Biochemist: The target is an Ignavibacteriales protein containing a type IV restriction endonuclease Mrr domain, and the binder is a nanobody.

Target sequence: MNMERRREIDLLIEEFWKKGYLTLFRKFGTYLPEPSNIGGFEVDVIAKQKDNLAIGITLSDQDFKDPAFIKNKLSYLAQRQSRGTNKKVQLFVGVSILNLKFAKALLDELDPETKRNIKLFQIAEKPDLFIRKENRIEKILFS

Starting nanobody: QVQLQESGGGLVQAGGSLRLSCAASGNIRDIYEMGWYRQAPGKEREFVAAISRGGTTLYADSVKGRFTISRDNAKNTVYLQMNSLKPEDTAVYYCASNNGRYWGQGTQVTVSS

Here is the predicted structure of the unmutated complex.
Amino acid sequence: MNMERRREIDLLIEEFWKKGYLTLFRKFGTYLPEPSNIGGFEVDVIAKQKDNLAIGITLSDQDFKDPAFIKNKLSYLAQRQSRGTNKKVQLFVGVSILNLKFAKALLDELDPETKRNIKLFQIAEKPDLFIRKENRIEKILFS
Amino acid sequence: QVQLQESGGGLVQAGGSLRLSCAASGNIRDIYEMGWYRQAPGKEREFVAAISRGGTTLYADSVKGRFTISRDNAKNTVYLQMNSLKPEDTAVYYCASNNGRYWGQGTQVTVSS
């Protein structure tokens, strides 16, 4: 089990929950089924809110070593439509702060209709639980 | 912390009905969804139904059309109305929130033929 990967997906799912979605499928789900590939692409989360479907993915440092693949995946997934309503399926993309600027640049290379259907999230950096307890410096600030 | 307390389980004849309740207490602002899972002897725990804060519902195929999940926000309680019960529905039913981050203790449902 990849605990870092599972935590990234948990954090993405929390963003879905804050927007009112229920999770239908998720990677590393103990009590939920795993999602099937969509168009040959792996996805991490499939969720719904009322009749609206959404796809969630996380992109790691490794993924950004192949930006052409990322662009193809983003373009394909952001153009899906639900069979029952023919509405576009919203695409949510979670990335670390270190990859946020690069991810935005890749989104800007997509056509505007496709880009509008993508929501990019910064997944909070996972703290090292034991190291952070010892090395945490909290500054409240400011005047 | 969130505490979940189930009630309403019991013994019922096939074709009968039961209504399960799950009351939430504690840090209920941390709950984004609540639902029900069940575990029959010798089987893995499986999803039954869930409801979001906004009222979106989801059901396992095996219970769709027979079970209804609902909630009462004033009581911080979700309900599972189980109709047309079958012996195959026999299991311990667990209330859970946030896809199993918080669990109740479980309530036994037994459906006799």
């Amino acid at each position: 089990m990849n605990m870092e990967r599972r935590r990234e997906i948990d954090l993405l799912i929390e963003e879905f929950w804050k927007k009112g979605y229920l999770t239908l499928f998720r990677k590393f789900g103990t009590y939920l089924p795993e999602p099937s590939n969509i168009g040959g692409f792996e996805v991490d989360v499939i969720a719904k809110q009322k009749d609206n479907l959404a796809i969630g993915i996380t992109l790691s440092d490794q993924d950004f070593k192949d930006p052409a693949f990322i662009k193809n995946k983003l373009s394909y997934l952001a153009q899906r439509q639900s069979r029952g309503t023919n509405k576009k399926v919203q695409l949510f993309v979670g990335v670390s702060i270190l990859n946020l600027k690069f991810a935005k640049a890749l989104l800007d290379e997509l056509d505007p209709e496709t880009k509008r259907n993508i929501k990019l999230f910064q997944i909070a950096e996972k703290p090292d639980l034991f190291i952070r307890k010892e090395n945490r410096i909290e500054k409240i600030l400011f005047s | 912390q969130v505490q979940l307390q189930e009630s309403g389980g019991g013994l019922v004849q096939a074709g009968g009905s039961l209504r399960l309740s799950c009351a939430a207490s504690g840090n209920i602002r941390d709950i984004y969804e609540m639902g029900w899972y069940r575990q029959a002897p010798g089987k893995e725990r499986e999803f039954v139904a869930a409801i979001s804060r906004g009222g979106t519902t989801l059901y396992a195929d095996s219970v769709k059309g027979r079970f209804t999940i609902s909630r009462d926000n004033a009581k911080n309680t979700v309900y599972l109305q189980m109709n047309s019960l079958k012996p195959e529905d026999t299991a311990v039913y667990y209330c859970a929130s946030n896809n199993g981050r918080y669990w109740g203790q479980g309530t036994q449902v037994t459906v006799s033929s």

Where does the nanobody sit?

Structural biologist: Against the target's helical Trp17 and Lys18, its strand residues Leu22, Leu24 and Lys48, and loop residues including Tyr31 and Lys50. Numbering is sequential along each chain, with no antibody scheme. All structures and binding effects here are computed, not measured.

Biochemist: Summarise what editing the binder's asparagine 99 to serine does.

Structural biologist: Predicted binding is essentially unaltered. This CDR3 residue rests against the target's Trp17, and the smaller, still polar serine keeps that contact. The starting nanobody remains our baseline, the best design so far, on which each edit is made.

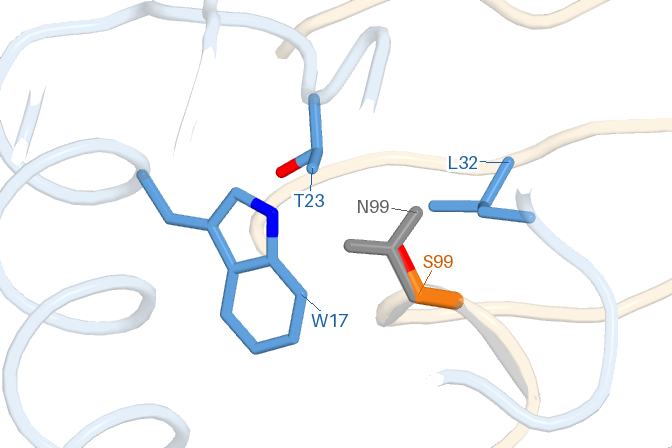
Asparagine 99 to serine, with the old side chain gray, the new one orange, and target Trp17, Thr23 and Leu32 blue. Throughout, dashed lines are the polar contacts of just the one model drawn; the description keeps to bonds found in a majority of the models.

Biochemist: Is asparagine 99 to valine expected to increase affinity?

Structural biologist: No, little change is expected. Valine trades the target's Trp17 for Leu32, a reasonable partner for a nonpolar side chain. The exchange seems about even, and the baseline stays.

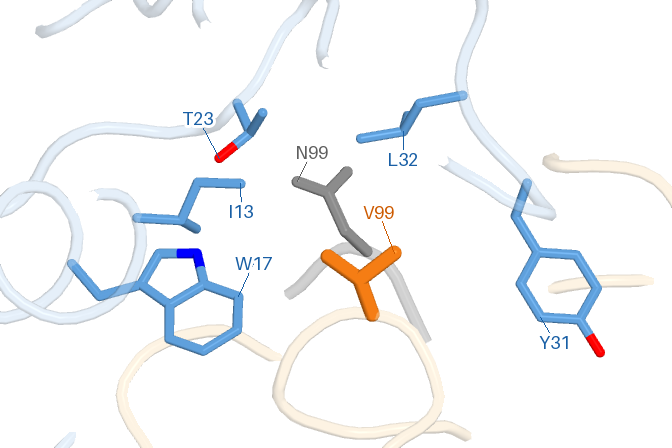
Asparagine 99 to valine, with target Trp17, Tyr31 and Leu32.

Biochemist: Gain, loss or no change from asparagine 99 to arginine?

Structural biologist: A predicted loss. Asparagine lies against the target's Trp17, whereas the arginine design cannot be placed reliably. Since serine and valine are tolerated, the extra length or charge may be the trouble.

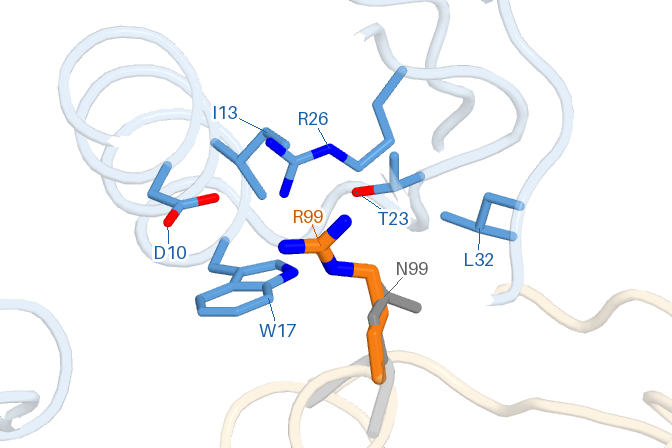
Asparagine 99 to arginine, with target Asp10, Trp17 and Arg26.

Biochemist: What would you expect from threonine 56 to valine, in CDR2?

Structural biologist: Expect weaker binding, likely. Threonine touches the target's Leu22, Lys48 and Gln49 and hydrogen-bonds to the backbone of Lys50. Valine has a similar shape but no hydroxyl, so polarity may matter here, though its own contacts are uncertain.

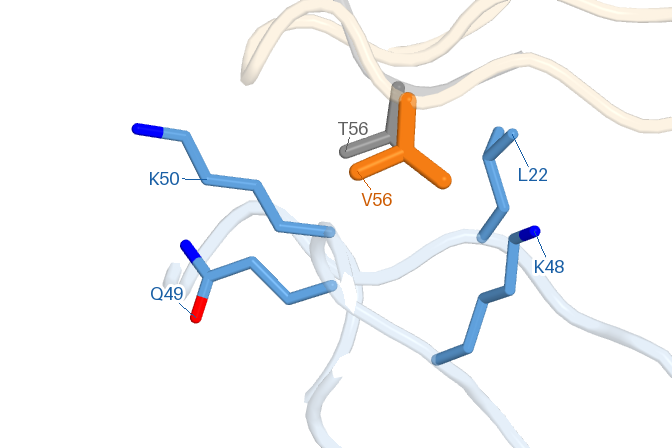
Threonine 56 to valine, overlaid on the baseline pose with target Leu22, Lys48, Gln49 and Lys50.

Biochemist: Describe asparagine 98 to isoleucine in brief.

Structural biologist: A predicted decline. Asn98 is another CDR3 contact for the target's Trp17, and with isoleucine no dependable arrangement emerges. A branched hydrocarbon may fit poorly where the amide sits, even beside an aromatic ring.

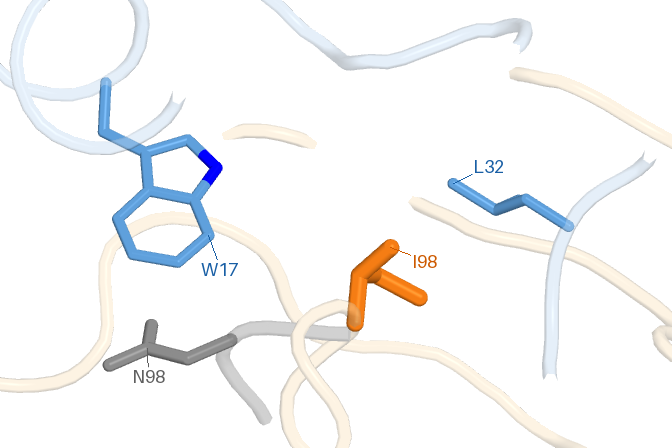
Asparagine 98 to isoleucine, with target Trp17 and Leu32.

Biochemist: Judge tyrosine 32 to valine: does binding drop?

Structural biologist: Yes, it drops in the prediction. This CDR1 tyrosine lies against the target's Trp17 and Lys18. Valine probably cannot cover that stretch of helix as a broad ring does, but the design's placement is too uncertain to confirm it.

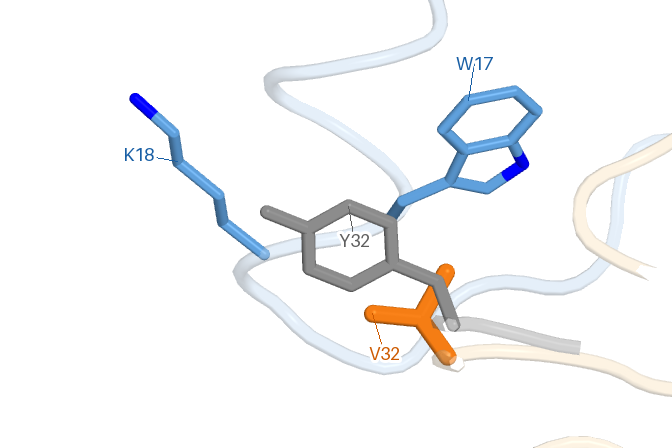
Tyrosine 32 to valine, with target Trp17 and Lys18.

Biochemist: Summarise the design combining serine 52 to arginine with leucine 58 to isoleucine.

Structural biologist: Reduced binding is predicted. In the baseline's CDR2, Ser52 meets the target's Leu22 and Leu58 meets its Leu24. The new design has no trustworthy contacts to compare. A long, charged side chain or altered branching could disturb this nonpolar patch, and the two effects cannot be separated.

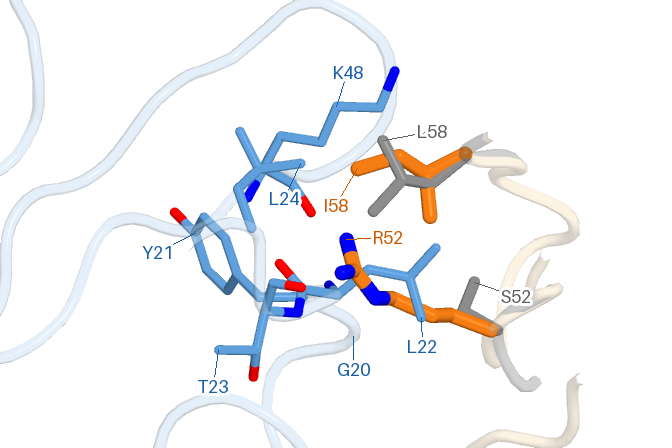
Serine 52 to arginine and leucine 58 to isoleucine, overlaid on the baseline pose with target Tyr21, Leu22 and Leu24.

Biochemist: Is arginine 29 to glutamate, together with threonine 56 to aspartate, expected to increase affinity?

Structural biologist: Yes, an increase is expected. Position 29, in CDR1, has no persistent target contact before or after. Asp56 gives up the target's Leu22 but keeps the hydrogen bond to the Lys50 backbone, touches Gln49 and Lys50, and forms a salt bridge with Lys48. A carboxylate beside two lysines is a plausible explanation, although this design isolates neither edit. Both enter the baseline.

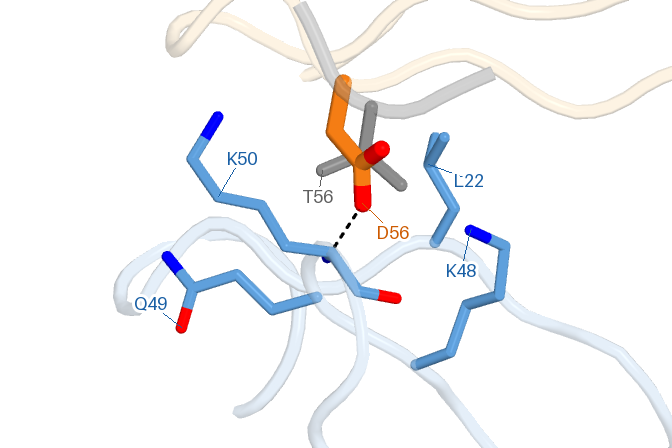
Threonine 56 to aspartate, with target Lys48, Gln49 and Lys50.

Biochemist: Gain, loss or no change from glycine 54 to asparagine?

Structural biologist: A predicted gain. The CDR2 glycine has no lasting contact, and asparagine only grazes the target's Lys19, Gly20 and Gln49. Elsewhere, binder Tyr32 picks up target Ile140, and binder Ser52 picks up target Gly20. The benefit may therefore be indirect, through how the loops settle. Asn54 is carried forward.

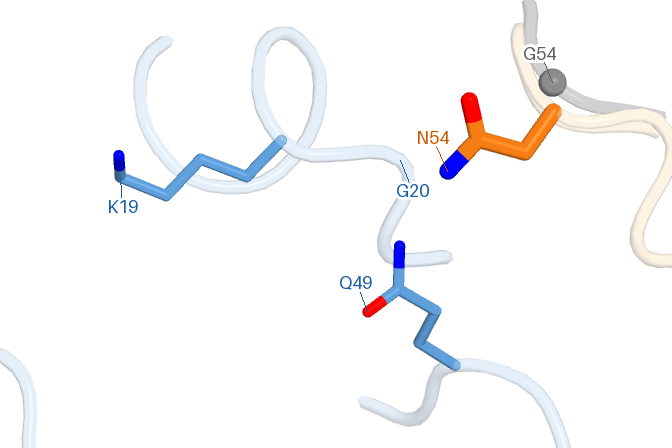
Glycine 54 to asparagine, with target Lys19, Gly20 and Gln49.

Biochemist: What would you expect from asparagine 99 to aspartate?

Structural biologist: Expect much weaker binding, probably. In this baseline, Asn99 touches the target's Trp17 and Leu32 and hydrogen-bonds to Thr23. Aspartate keeps Leu32, forms a salt bridge with Arg26 and hydrogen-bonds to the backbone of Thr30, Tyr31 and Leu32, but leaves Trp17 and Thr23.

Meanwhile, binder Ile28 and Tyr32 lose target Lys139 and Ile140 respectively, and binder Arg53 loses its hydrogen bond to the target's Lys18 backbone. Those losses, and perhaps the cost of burying a charge, seem to outweigh the new bonds. Asparagine stays.

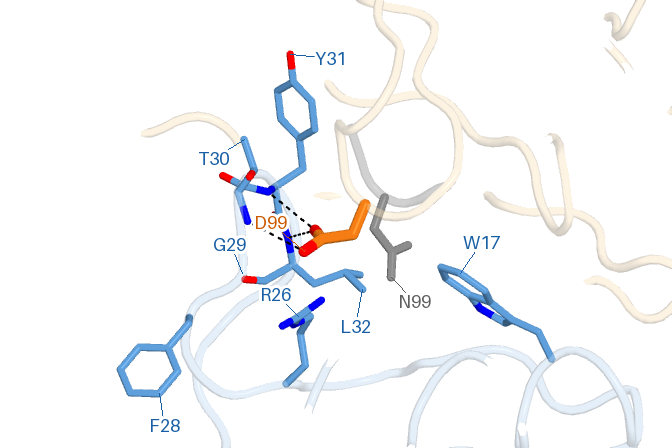
Asparagine 99 to aspartate, with target Trp17, Arg26, Thr30, Tyr31 and Leu32.

Biochemist: Describe glutamate 33 to tyrosine.

Structural biologist: A steep predicted decline. Glu33, in CDR1, leans on the target's Trp17. The tyrosine design finds no convincing position, so I cannot tell whether added bulk or lost charge is responsible.

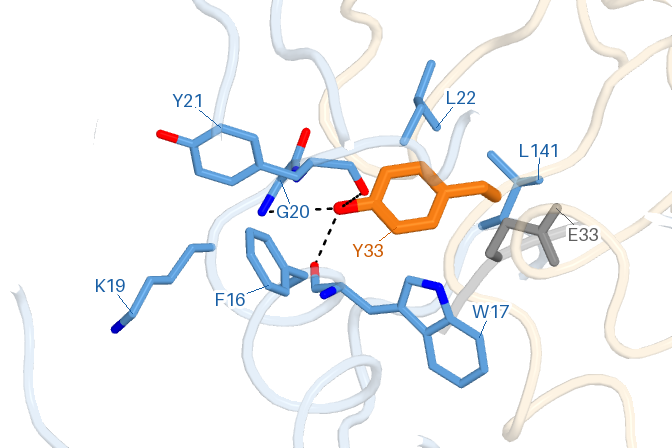
Glutamate 33 to tyrosine, with target Trp17, Tyr21 and Leu22.

Biochemist: Judge serine 52 to isoleucine: does binding drop?

Structural biologist: No, predicted binding climbs. Serine touches the target's Gly20 and Leu22 and hydrogen-bonds to the Gly20 backbone. Isoleucine forfeits that bond but spans Gly20, Tyr21 and Leu22, a surface that probably suits a hydrocarbon better.

The nanobody also shifts. Its Ile28, Tyr37 and Arg53 gain target Ile140, Leu32 and Phe142 respectively. Its Tyr32 leaves target Ile140, its Met34 leaves target Leu141, and its Ile31 loses a backbone hydrogen bond with that same leucine. The gain may reflect the whole rearrangement. Ile52 joins the baseline.

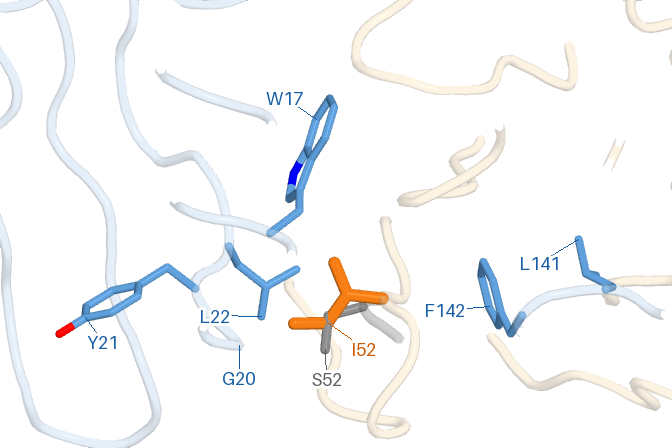
Serine 52 to isoleucine, with target Gly20, Tyr21 and Leu22.

Biochemist: Summarise the consequence of leucine 58 to glycine.

Structural biologist: Reduced binding, as modelled. Leucine covers the target's Leu22 and Leu24, while glycine merely brushes Leu22. The binder moves, its Ile28 losing target Lys139 and Ile140 and its Arg53 losing target Phe142. The leucine cluster appears to steady the wider interface, and Leu58 stays.

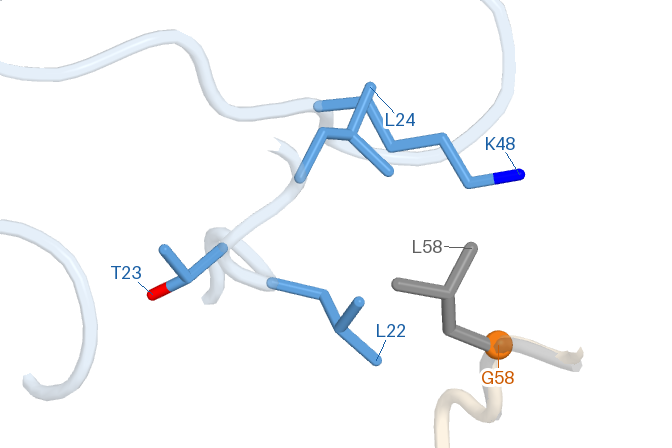
Leucine 58 to glycine, with target Leu22 and Leu24.

Biochemist: Is isoleucine 51 to tryptophan expected to increase affinity?

Structural biologist: No, a large decrease is expected. Ile51 only just reaches the target's Phe142, and with tryptophan the binding geometry is unresolved. This position often points into a nanobody's core, so a large ring might distort CDR2.

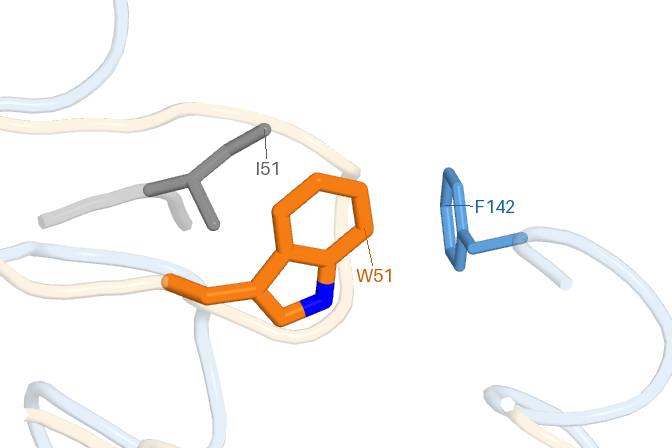
Isoleucine 51 to tryptophan, with target Phe142.

Biochemist: Gain, loss or no change from isoleucine 28 to valine?

Structural biologist: No real change is predicted. Both branched, nonpolar side chains let CDR1 rest on the target's Lys139 and Ile140. Valine also touches Leu141, without evident benefit, so the baseline keeps isoleucine.

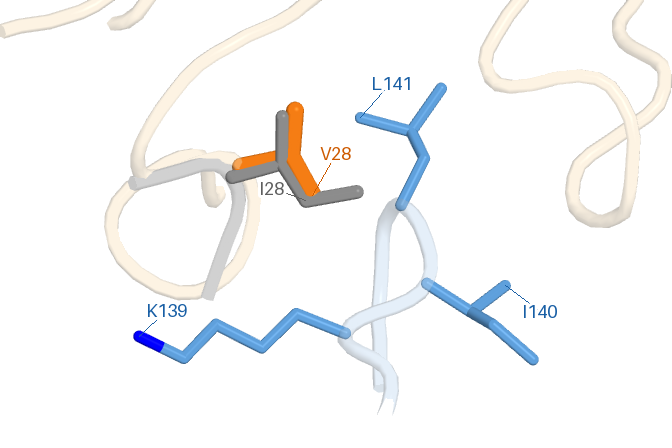
Isoleucine 28 to valine, with target Lys139, Ile140 and Leu141.

Biochemist: What would you expect from methionine 34 to leucine plus asparagine 99 to tryptophan?

Structural biologist: Expect far weaker binding, likely. Met34, in CDR1, contacts the target's Phe142, while Asn99 now sits among target Trp17, Arg26 and Leu32, hydrogen-bonding to the arginine. The edited nanobody has no reliable placement. Tryptophan might crowd that space, or leucine might fit worse than flexible methionine; neither can be blamed alone.

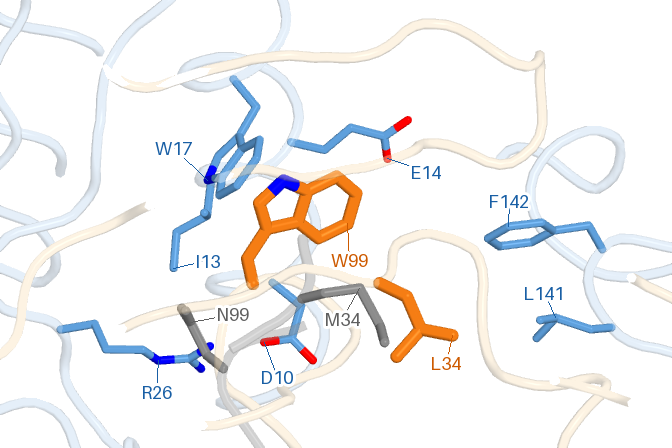
Methionine 34 to leucine and asparagine 99 to tryptophan, with target Trp17, Arg26, Leu141 and Phe142.

Biochemist: Briefly, what is the effect of returning glutamate 29 to arginine?

Structural biologist: Practically none is predicted. Glutamate now touches the target's Lys139, whereas arginine skims Arg132, Lys133, Glu134 and Glu138. Binder Tyr32 gains a hydrogen bond to target Lys126, and binder Tyr37 loses target Leu32. This indifference points to Asp56 as the source of the earlier paired gain, though the baseline has changed since. Glu29 stays.

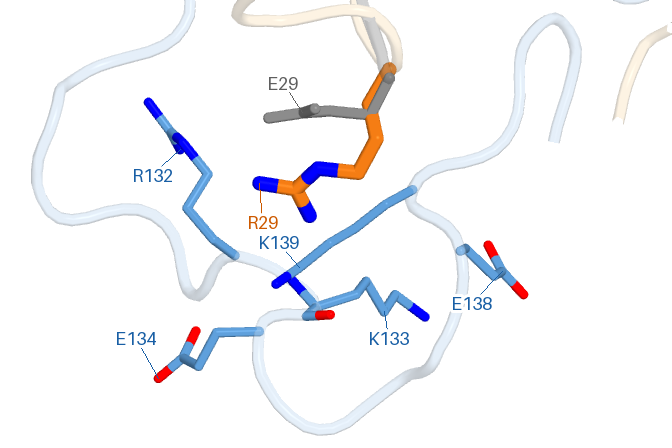
Glutamate 29 to arginine, with target Arg132, Lys133, Glu134, Glu138 and Lys139.

Biochemist: Judge arginine 53 to threonine: does binding drop?

Structural biologist: No, it is predicted to hold roughly steady. The CDR2 arginine lies on the target's Phe142; threonine instead contacts Lys139 and Ile140 and hydrogen-bonds to their backbone. As the nanobody repositions, its Tyr32 takes over those two residues from Ile28, its Ile31 regains the backbone bond with target Leu141, and its Asp56 loses a salt bridge with target Lys50. The changes appear to cancel, and the edit is not kept.

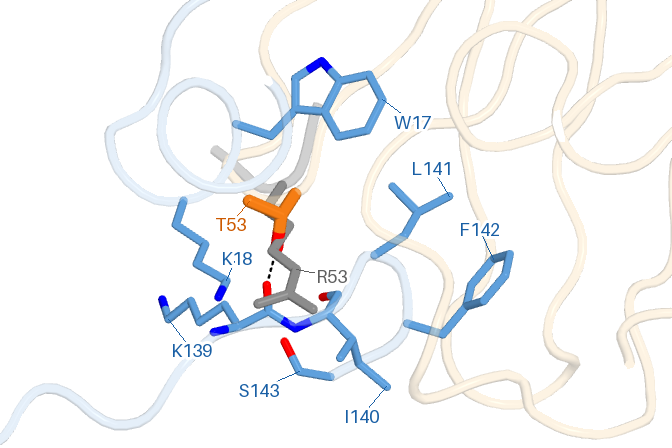
Arginine 53 to threonine, with target Lys139, Ile140, Leu141 and Phe142.

Biochemist: Which design is best overall?

Structural biologist: The one carrying arginine 29 to glutamate, serine 52 to isoleucine, glycine 54 to asparagine and threonine 56 to aspartate. It is predicted to bind far better than the start, with a confidently modelled interface.

Its sequence: QVQLQESGGGLVQAGGSLRLSCAASGNIEDIYEMGWYRQAPGKEREFVAAIIRNGDTLYADSVKGRFTISRDNAKNTVYLQMNSLKPEDTAVYYCASNNGRYWGQGTQVTVSS

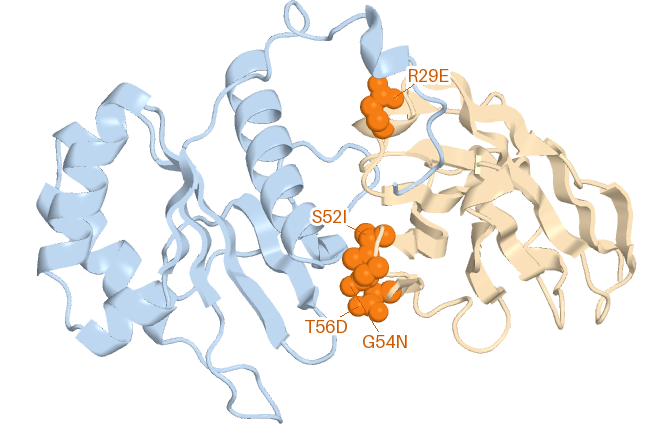
The whole final complex, with the target pale blue, the binder pale orange and side chains that differ from the start as orange spheres.

Biochemist: So what does this target want from a binder?

Structural biologist: The predictions favor a CDR2 with nonpolar Ile52 and Leu58 over the target's Tyr21, Leu22 and Leu24, asparagine rather than glycine at 54, and aspartate at 56 beside the target's lysines. That aspartate pairs with Lys50 in the final design.

Around the target's Trp17, they favor keeping the binder's aromatic Tyr32 and polar Glu33 and Asn98, with a small, uncharged residue at 99. Framework Tyr37, Arg45 and Trp103 meet target Tyr31, although no edit tests them. The target's tail, Lys139 to Phe142, lies against CDR1, Arg53 and framework Arg71, Asn73 and Asn76, and here binder positions 28, 29 and 53 allow some variation.

The predictions argue against charge at 99, large rings at 33 or 51, valine at 56, isoleucine at 98, and trimming the side chains at 32 or 58.